The target is the MORN repeat-containing protein from Lausannevirus, possibly a single domain of it.

Target sequence: MQKFLENRELVPFCASVGNCDMRKEDYIAKVHENDRTFFVLPNGDKHGPSEERGGDEILKENWKDGKLHGPWSFERNNNILEEGNYVDGKKEGEEKSYHKDGYPIYYREFRDGKLNGLFVMFWPSGEVRRVIEYTDNAKGVEVLFSNRGRAIRAVRHKRHEIITLPLEVCDKILERTKNLSQ

Starting minibinder sequence: MALLIEIKDGDTIILILIDITRDRERDDDGRRLLTITITIDFFITSPDGKVTIIEIPPTVTIIRN

Predicted structure:
């Protein structure tokens, strides 16, 4: 316990629920170690935001009861290059990757730590280049576009074979990507 | 990085897709884990219009901190 509190700043923790009573056992300790900052509960579990710095890079994460929970981001030179989300230690929801100039490189969707939904890759112009449907890490429909938006190829992945689909499938899949930026 | 190369060899068309993706996670010991995956896929259209897809086994590099 004594070493747990050394080099630590105690910060009052009031739960986000209403009727919060501040008690000594509810305090969170802020830890500064080298290029890392994070918060710990009395039992030593990480809880709250963390930062890890390395040169011009910063990894920002959020923790709940010792597990990654909430937004995370990876930055270089004050530019977000990657960002995503965790729920109870597993990737969940949207994950995005950016070029240093701010345009998207790829977008993908997670559920319970597995790719599930669309995996979208972009041209440097910001136009869609490739879209892969995933269900629990398994590929489904895959479509390709030229850098001028022209449909090139549509296929379906099915266990040990790849089936060519009509190019009209590209437009259907592309429509599903129109709500990804924001 | 997104790269698509088109090669025409007579009536054969070869499309080469190269993608690099990154997975930032933490392992069970709480150490940072960066997995870099490089995929290369060939889409080969023969003169009769038949398409063959060759997926190169991905190159996976794992960096632990």
């Amino acid at each position: 316990m004594q070493k747990f509190l050394e080099n630590r700043e105690l910060v009052p923790f009031c739960a986000s629920v209403g009727n919060c009573d501040m008690r000594k056992e509810d305090y969170i300790a802020k830890v500064h170690e080298n290029d890392r900052t994070f918060f710990v509960l009395p039992n030593g579990d990480k809880h709250g935001p963390s930062e890890e710095r390395g040169g011009d890079e910063i990894l920002k994460e959020n923790w709940k009861d010792g597990k990654l929970h909430g937004p995370w981001s990876f930055e270089r030179n004050n530019n977000i290059l990657e960002e995503g989300n965790y729920v109870d230690g597993k990737k969940e929801g949207e994950e995005k990757s950016y070029h240093k100039d701010g345009y998207p490189i790829y977008y993908r969707e997670f559920r319970d730590g597995k790719l599930n939904g669309l995996f979208v890759m972009f041209w440097p112009s910001g136009e869609v280049r490739r879209v892969i449907e995933y269900t629990d890490n398994a590929k489904g429909v895959e479509v390709l576009f030229s850098n001028r938006g022209r449909a090139i190829r549509a296929v379906r992945h099915k266990r040990h074979e790849i089936i060519t689909l009509p190019l009209e499938v590209c437009d259907k899949i592309l429509e599903r990507t129109k709500n990804l930026s924001q | 990085m997104a790269l698509l190369i088109e090669i025409k060899d007579g009536d054969t068309i070869i499309l080469i897709l190269i993608d690099i993706t990154r997975d930032r996670e933490r392992d069970d010991d709480g150490r940072r884990l960066l997995t870099i995956t490089i995929t290369i896929d060939f889409f080969i259209t023969s003169p009769d219009g038949k398409v063959t897809i060759i997926e190169i086994p991905p190159t996976v590099t794992i960096i632990r901190n």

All the structures and outcomes that follow are computed predictions for the binding interface, not measurements.

What happens when the binder takes A to G at position 2, L to K at position 3 and D to T at position 41? A2 rests against the target's R129, L3 grazes it, and D41 forms a salt bridge with the target's R130. Predicted binding is essentially unchanged, so the starting design remains the running best. All three new residues only brush those arginines, suggesting that the D41 bridge is dispensable.

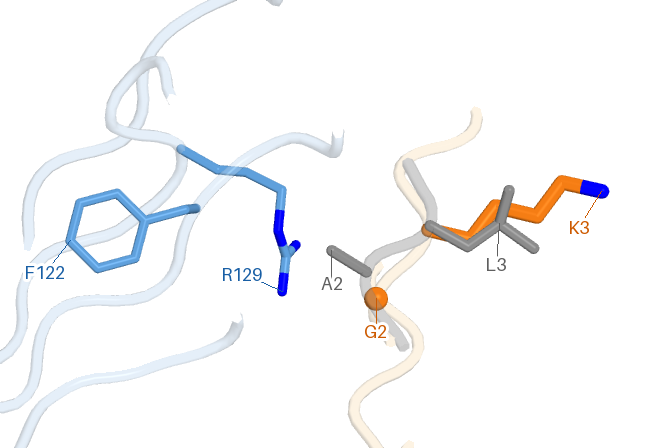
The mutations at binder positions 2 and 3 near the target's F122 and R129, with old side chains gray, new ones orange and target residues blue. In every panel, a dashed line is a polar contact in that particular model; a bond that most other predictions lack is treated as absent in the text.

What about R to K at position 24 with R to V at position 32? The binder's R24 lies against the target's W72 and F74, pairs with E82 and makes a backbone hydrogen bond with K91, while R32 pairs with the target's E52 and touches L59. The result is a large predicted loss. No reliable bound arrangement emerges. Lysine keeps the charge but lacks arginine's flat guanidinium group, which may matter beside aromatic rings, though valine could also be responsible.

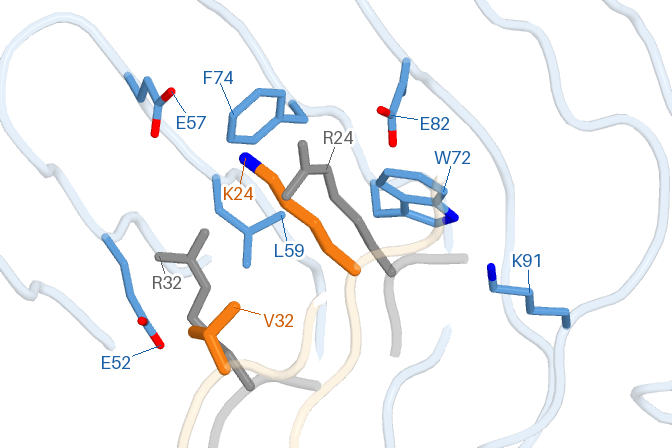
K24 and V32 overlaid on the earlier pose, near the target's E52, W72, F74 and E82.

How does the binder fare with R to E at position 22, R to Y at position 26 and E to D at position 55? R22 makes backbone hydrogen bonds with the target's Y106 and R108, R26 bridges to its E52 and E61 beside W63, and E55 skims its K139 and H157. This variant is expected to be a much weaker binder. Its placement is too uncertain to read contacts from, but losing positive charge beside the target's glutamates is a plausible cause.

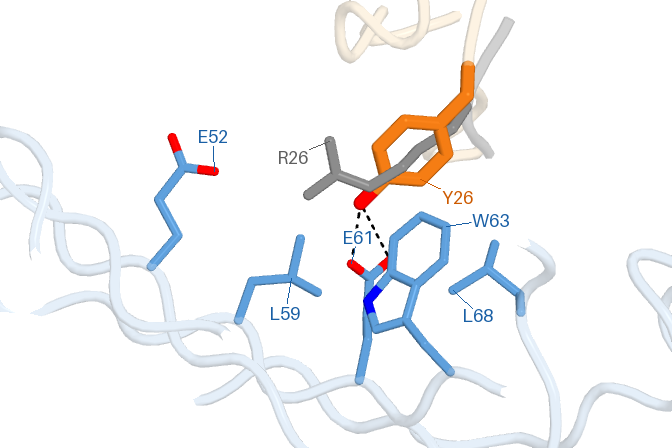
R to Y at binder position 26, near the target's E52, E61 and W63.

Do L to F at position 3 and D to N at position 29 matter? The binder's L3 hardly reaches the target's R129, and D29 sits in a loop with no lasting contact. The prediction stays level. Neither replacement engages the target any further, which probably explains the indifference.

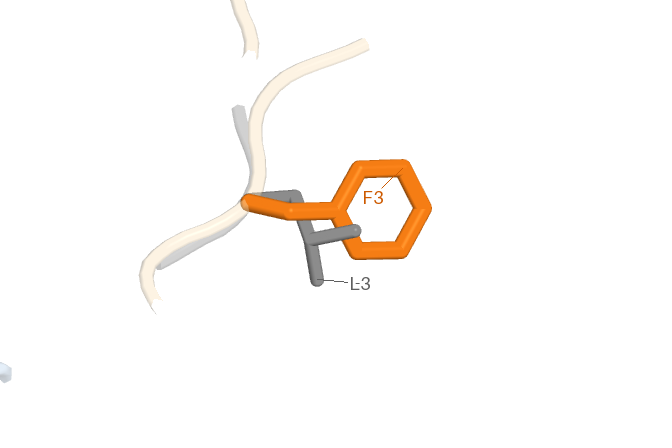
L to F at binder position 3, with no target residue close enough to draw.

Now consider M to S at position 1 and E to Y at position 55: what follows? The binder's M1 brushes the target's I105, and E55 is at the fringe of K139 and H157. Expected binding is about the same. Y55 lies against the target's R153 and I162 and hydrogen bonds to R153, so new contacts do not guarantee a gain.

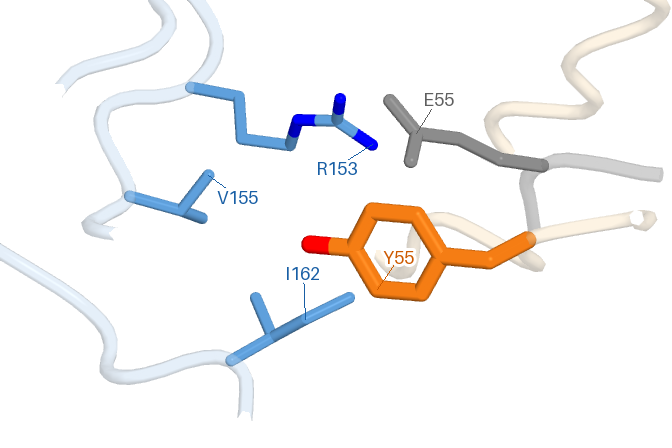
E to Y at binder position 55, with the old binder overlaid on the new pose, near the target's R153, V155 and I162.

What comes of E to W at position 25 and R to L at position 26? The binder's E25 grazes the target's Y86 and K91, while R26 pairs with E52 and E61, close to the like-charged K46. This is a predicted loss. W25 only skims Y86, and L26 meets the target's W63 and L68 without any salt bridge. The binder's R24 also loses its bond to K91. Nonpolar contact seems a poor substitute for charge pairing here.

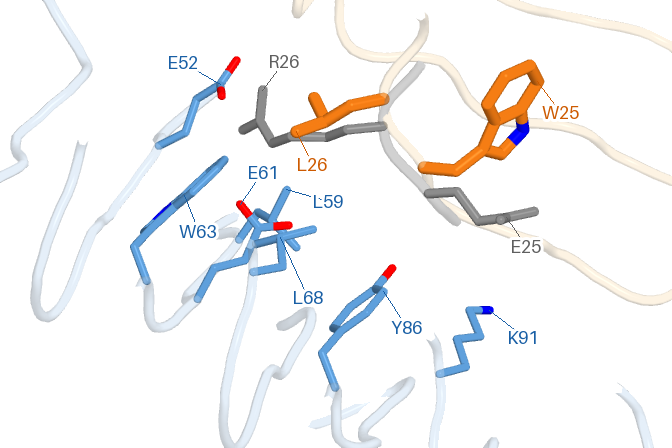
W25 and L26 of the binder among the target's E52, E61, W63, L68 and Y86.

Suppose we make L to H at position 15, I to P at position 18 and R to M at position 32: does the balance shift? The binder's L15 and I18 lightly touch the target's I152/R153 and R129 respectively, and R32 pairs with E52. No appreciable change is predicted. H15 settles against I152 and P18 makes a backbone hydrogen bond with R129, while M32 gives up the salt bridge. These effects may cancel.

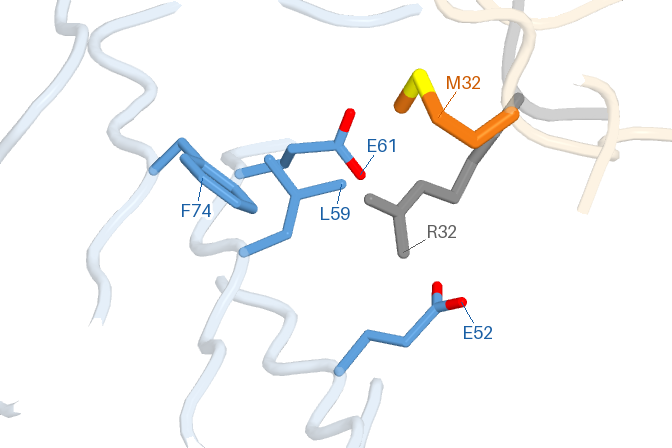
R to M at binder position 32, near the target's E52, L59 and E61.

What do F to W at position 43 and I to M at position 53 do? These binder strand residues touch the target's L144 and I162 respectively. The variant is expected to be a stronger binder and becomes the running best. W43 spreads across the target's E142, L144, R153 and V155, and M53 reaches H157 as well as I162. The larger ring plausibly covers this surface better, though either mutation could contribute.

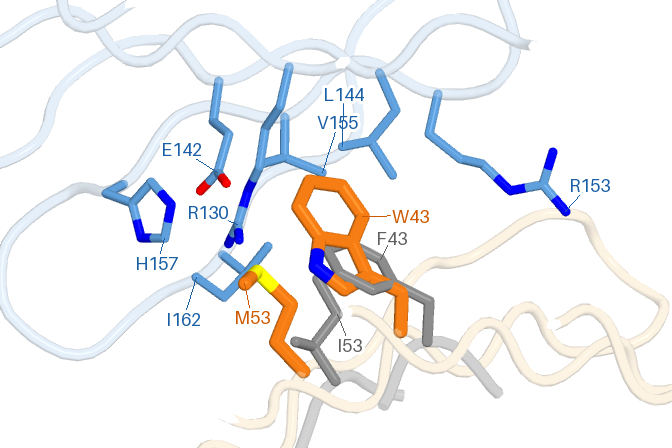
W43 and M53 of the binder beside the target's E142, L144, R153, V155, H157 and I162.

From this design, where do D to L at position 23 and R to H at position 24 lead? The binder's D23 pairs with the target's R108 near E95, and R24 joins W72, F74, E82 and K91. A large loss is predicted. L23 touches W72, and H24 keeps F74 and hydrogen bonds to E82, but the salt bridges disappear, as do the backbone bonds of the binder's R22. This stretch appears to depend on complementary charges.

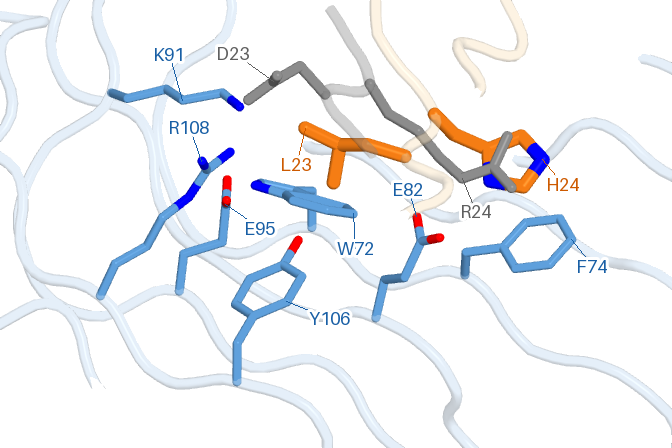
L23 and H24 of the binder near the target's W72, F74, E82 and R108.

How about A to D at position 2 with R to Y at position 32? The binder's A2 rests on the target's R129, and R32 meets E52 and L59. We get a predicted loss. D2 finds no stable partner, and Y32 keeps only L59. Losing E52 may contribute, although the methionine variant tolerated that.

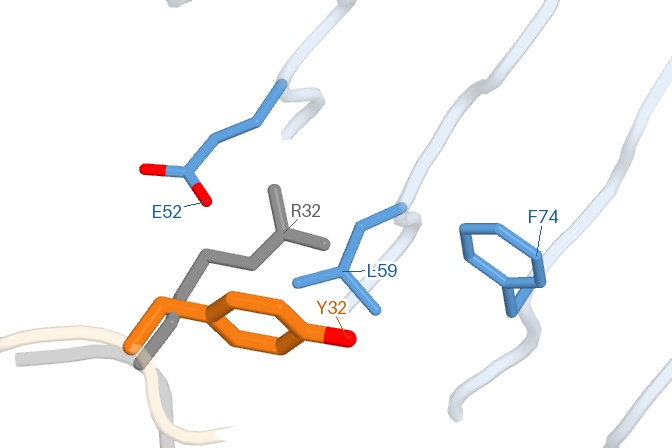
R to Y at binder position 32, near the target's E52, L59 and F74.

What is the effect of R to I at position 32 and M to E at position 53? The binder's R32 still pairs with the target's E52, and M53 lies against H157 and I162. The expected result is a much weaker binder. I32 retains only L59, while E53 brings a negative charge close to the target's E142. Repulsion there probably compounds the lost salt bridge.

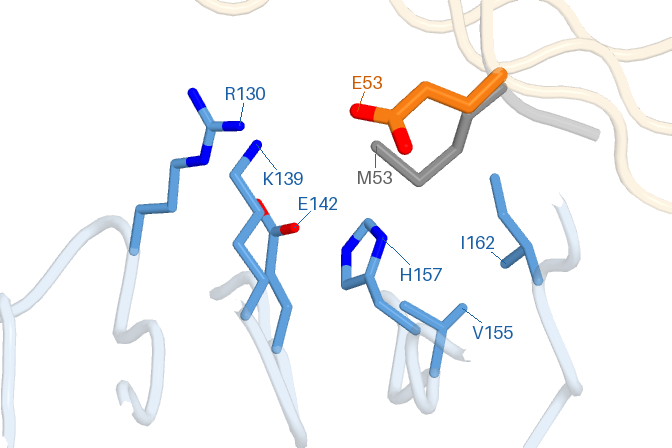
M to E at binder position 53, near the target's E142, H157 and I162.

And if those same binder residues, touching the same partners, instead take R to Q at position 32 and M to I at position 53? A gain is predicted, and this variant becomes the running best. Q32 hydrogen bonds to the target's E52 and stays against L59, while I53 keeps I162. A neutral amide may satisfy E52 without crowding more positive charge near the binder's R26. With isoleucine restored, tryptophan also looks the likelier source of the earlier gain.

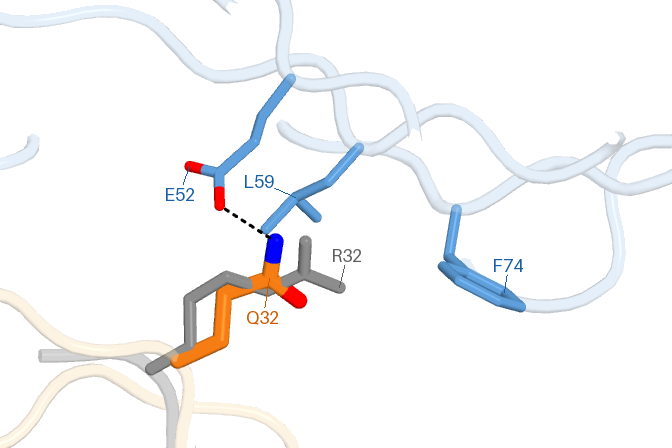
R to Q at binder position 32, near the target's E52, L59 and F74.

What follows from L to N at position 3, L to A at position 15 and E to D at position 55? In the running best, L3 grazes the target's R129, L15 lies against R153, and E55 pairs with K139. The predicted loss is large. N3 remains marginal, A15 loses contact, and D55 switches to R153, while the binder's W43 slips off E142. Shorter side chains may unsettle the surroundings of the tryptophan.

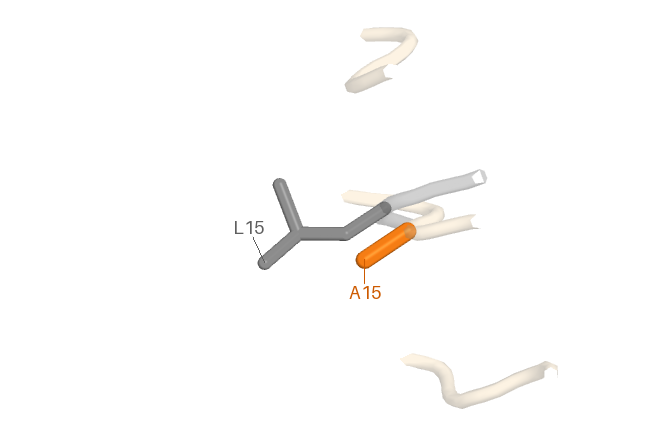
L to A at binder position 15, with the old binder overlaid on the new pose and no target residue close enough to draw.

What would you expect of K to Q at position 50 and I to F at position 53? The binder's K50 brushes the target's T164, and I53 sits against I162. This variant is expected to be a far weaker binder. Q50 makes no lasting contact and F53 still touches I162, but the binder's V51 leaves the target's V155. The rigid ring may displace its neighbours.

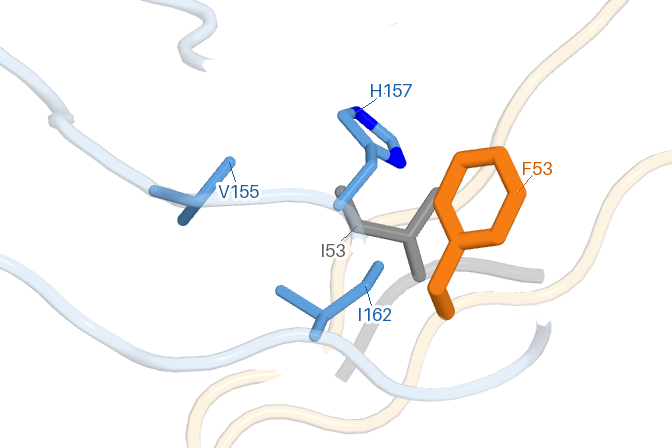
I to F at binder position 53, near the target's V155, H157 and I162.

Do D to I at position 9, L to K at position 33 and P to K at position 58 make a difference? None of these binder strand residues has a steady target contact. The outcome is a predicted gain, and all three mutations enter the running best. The replacements make no steady contacts either, but the binder's R64 gains a salt bridge with the target's E57, and A2 reaches W123. The effect seems indirect, perhaps through the binder's fold or overall charge.

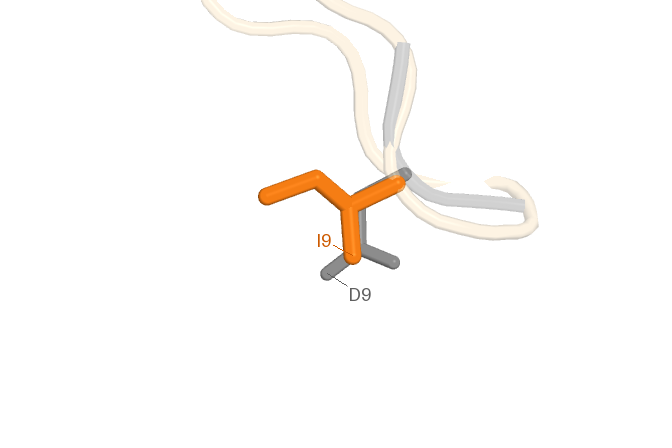
D to I at binder position 9, with no target residue close enough to draw.

How do D to E at position 19, R to I at position 26 and R to M at position 64 play out? The binder's D19 pairs with the target's R129 and R130, R26 with E52 and E61, and R64 with E57. Together they bring a large predicted loss. E19 preserves its bridges, but I26 merely rests against E61, W63 and L68, and M64 disengages. The missing arginines are the likely cause.

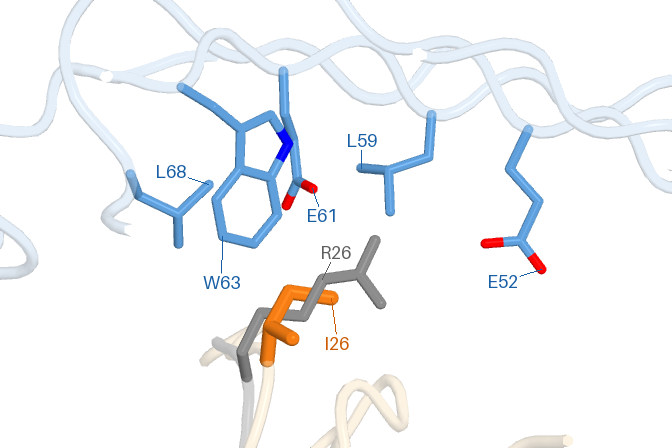
R to I at binder position 26, near the target's E52, E61, W63 and L68.

What about R to D at position 24 and W to I at position 43? The binder's R24 pairs with the target's E82 beside W72 and F74, and W43 covers E142, L144, R153 and V155. A much weaker binder is expected. No trustworthy complex is obtained. Aspartate would presumably repel E82, and isoleucine would cover less surface.

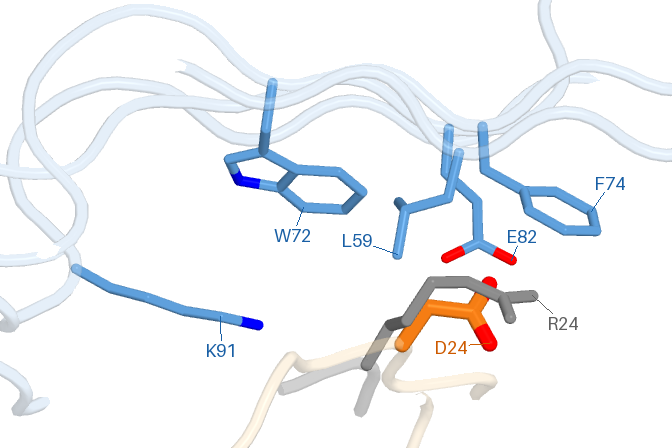
R to D at binder position 24, overlaid on the earlier pose, near the target's W72, F74, E82 and K91.

What happens with Q to R at position 32 and W to Y at position 43? The binder's Q32 hydrogen bonds to the target's E52, and W43 spans the patch around L144. The variant shows a predicted loss. R32 regains its salt bridge, and Y43 hydrogen bonds to R130 and E142 but gives up R153 and V155. Broad coverage may matter more than extra polar bonds, though the return of arginine could also cost.

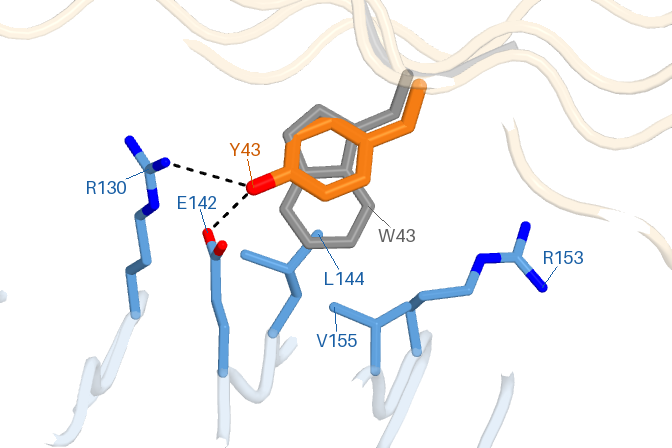
W to Y at binder position 43, near the target's R130, E142, L144, R153 and V155.

The overall best carries I9, Q32, K33, W43 and K58. It has a confidently modelled interface and is expected to be a much stronger binder than the starting design.

Final sequence: MALLIEIKIGDTIILILIDITRDRERDDDGRQKLTITITIDFWITSPDGKVTIIEIPKTVTIIRN

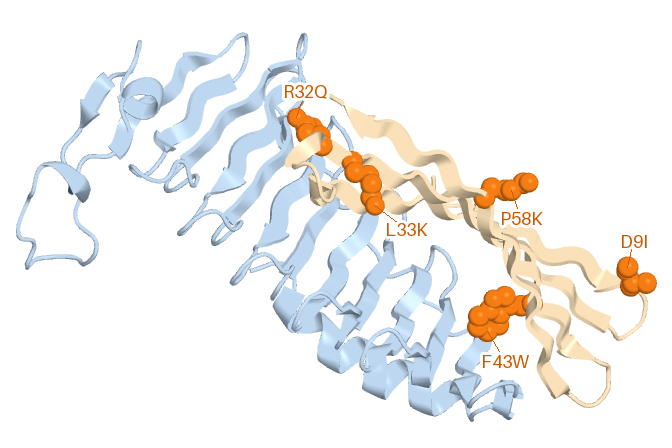
The final complex, with the target pale blue, the binder pale orange and side chains that differ from the start as orange spheres.

So what does this target want? Since mutations always came in groups, individual preferences are inferences. The predictions favor arginine at binder position 24, against the target's W72, F74 and E82, and at position 26, between E52 and E61, with R64 reaching E57. They favor acidic residues at binder positions 19 and 23, facing the target's R129/R130 and R108, and glutamine at position 32 for E52 and L59.

At the other end of the interface, they favor tryptophan at binder position 43 over the target's L144 and V155, leucine at 15 beside R153, and isoleucine or methionine at 53 against I162. They disfavor replacing R24 or R26, putting an acid or an aromatic ring at 53, and shortening E55 to aspartate. Binder position 3 appears tolerant, and positions away from the interface can still influence predicted binding.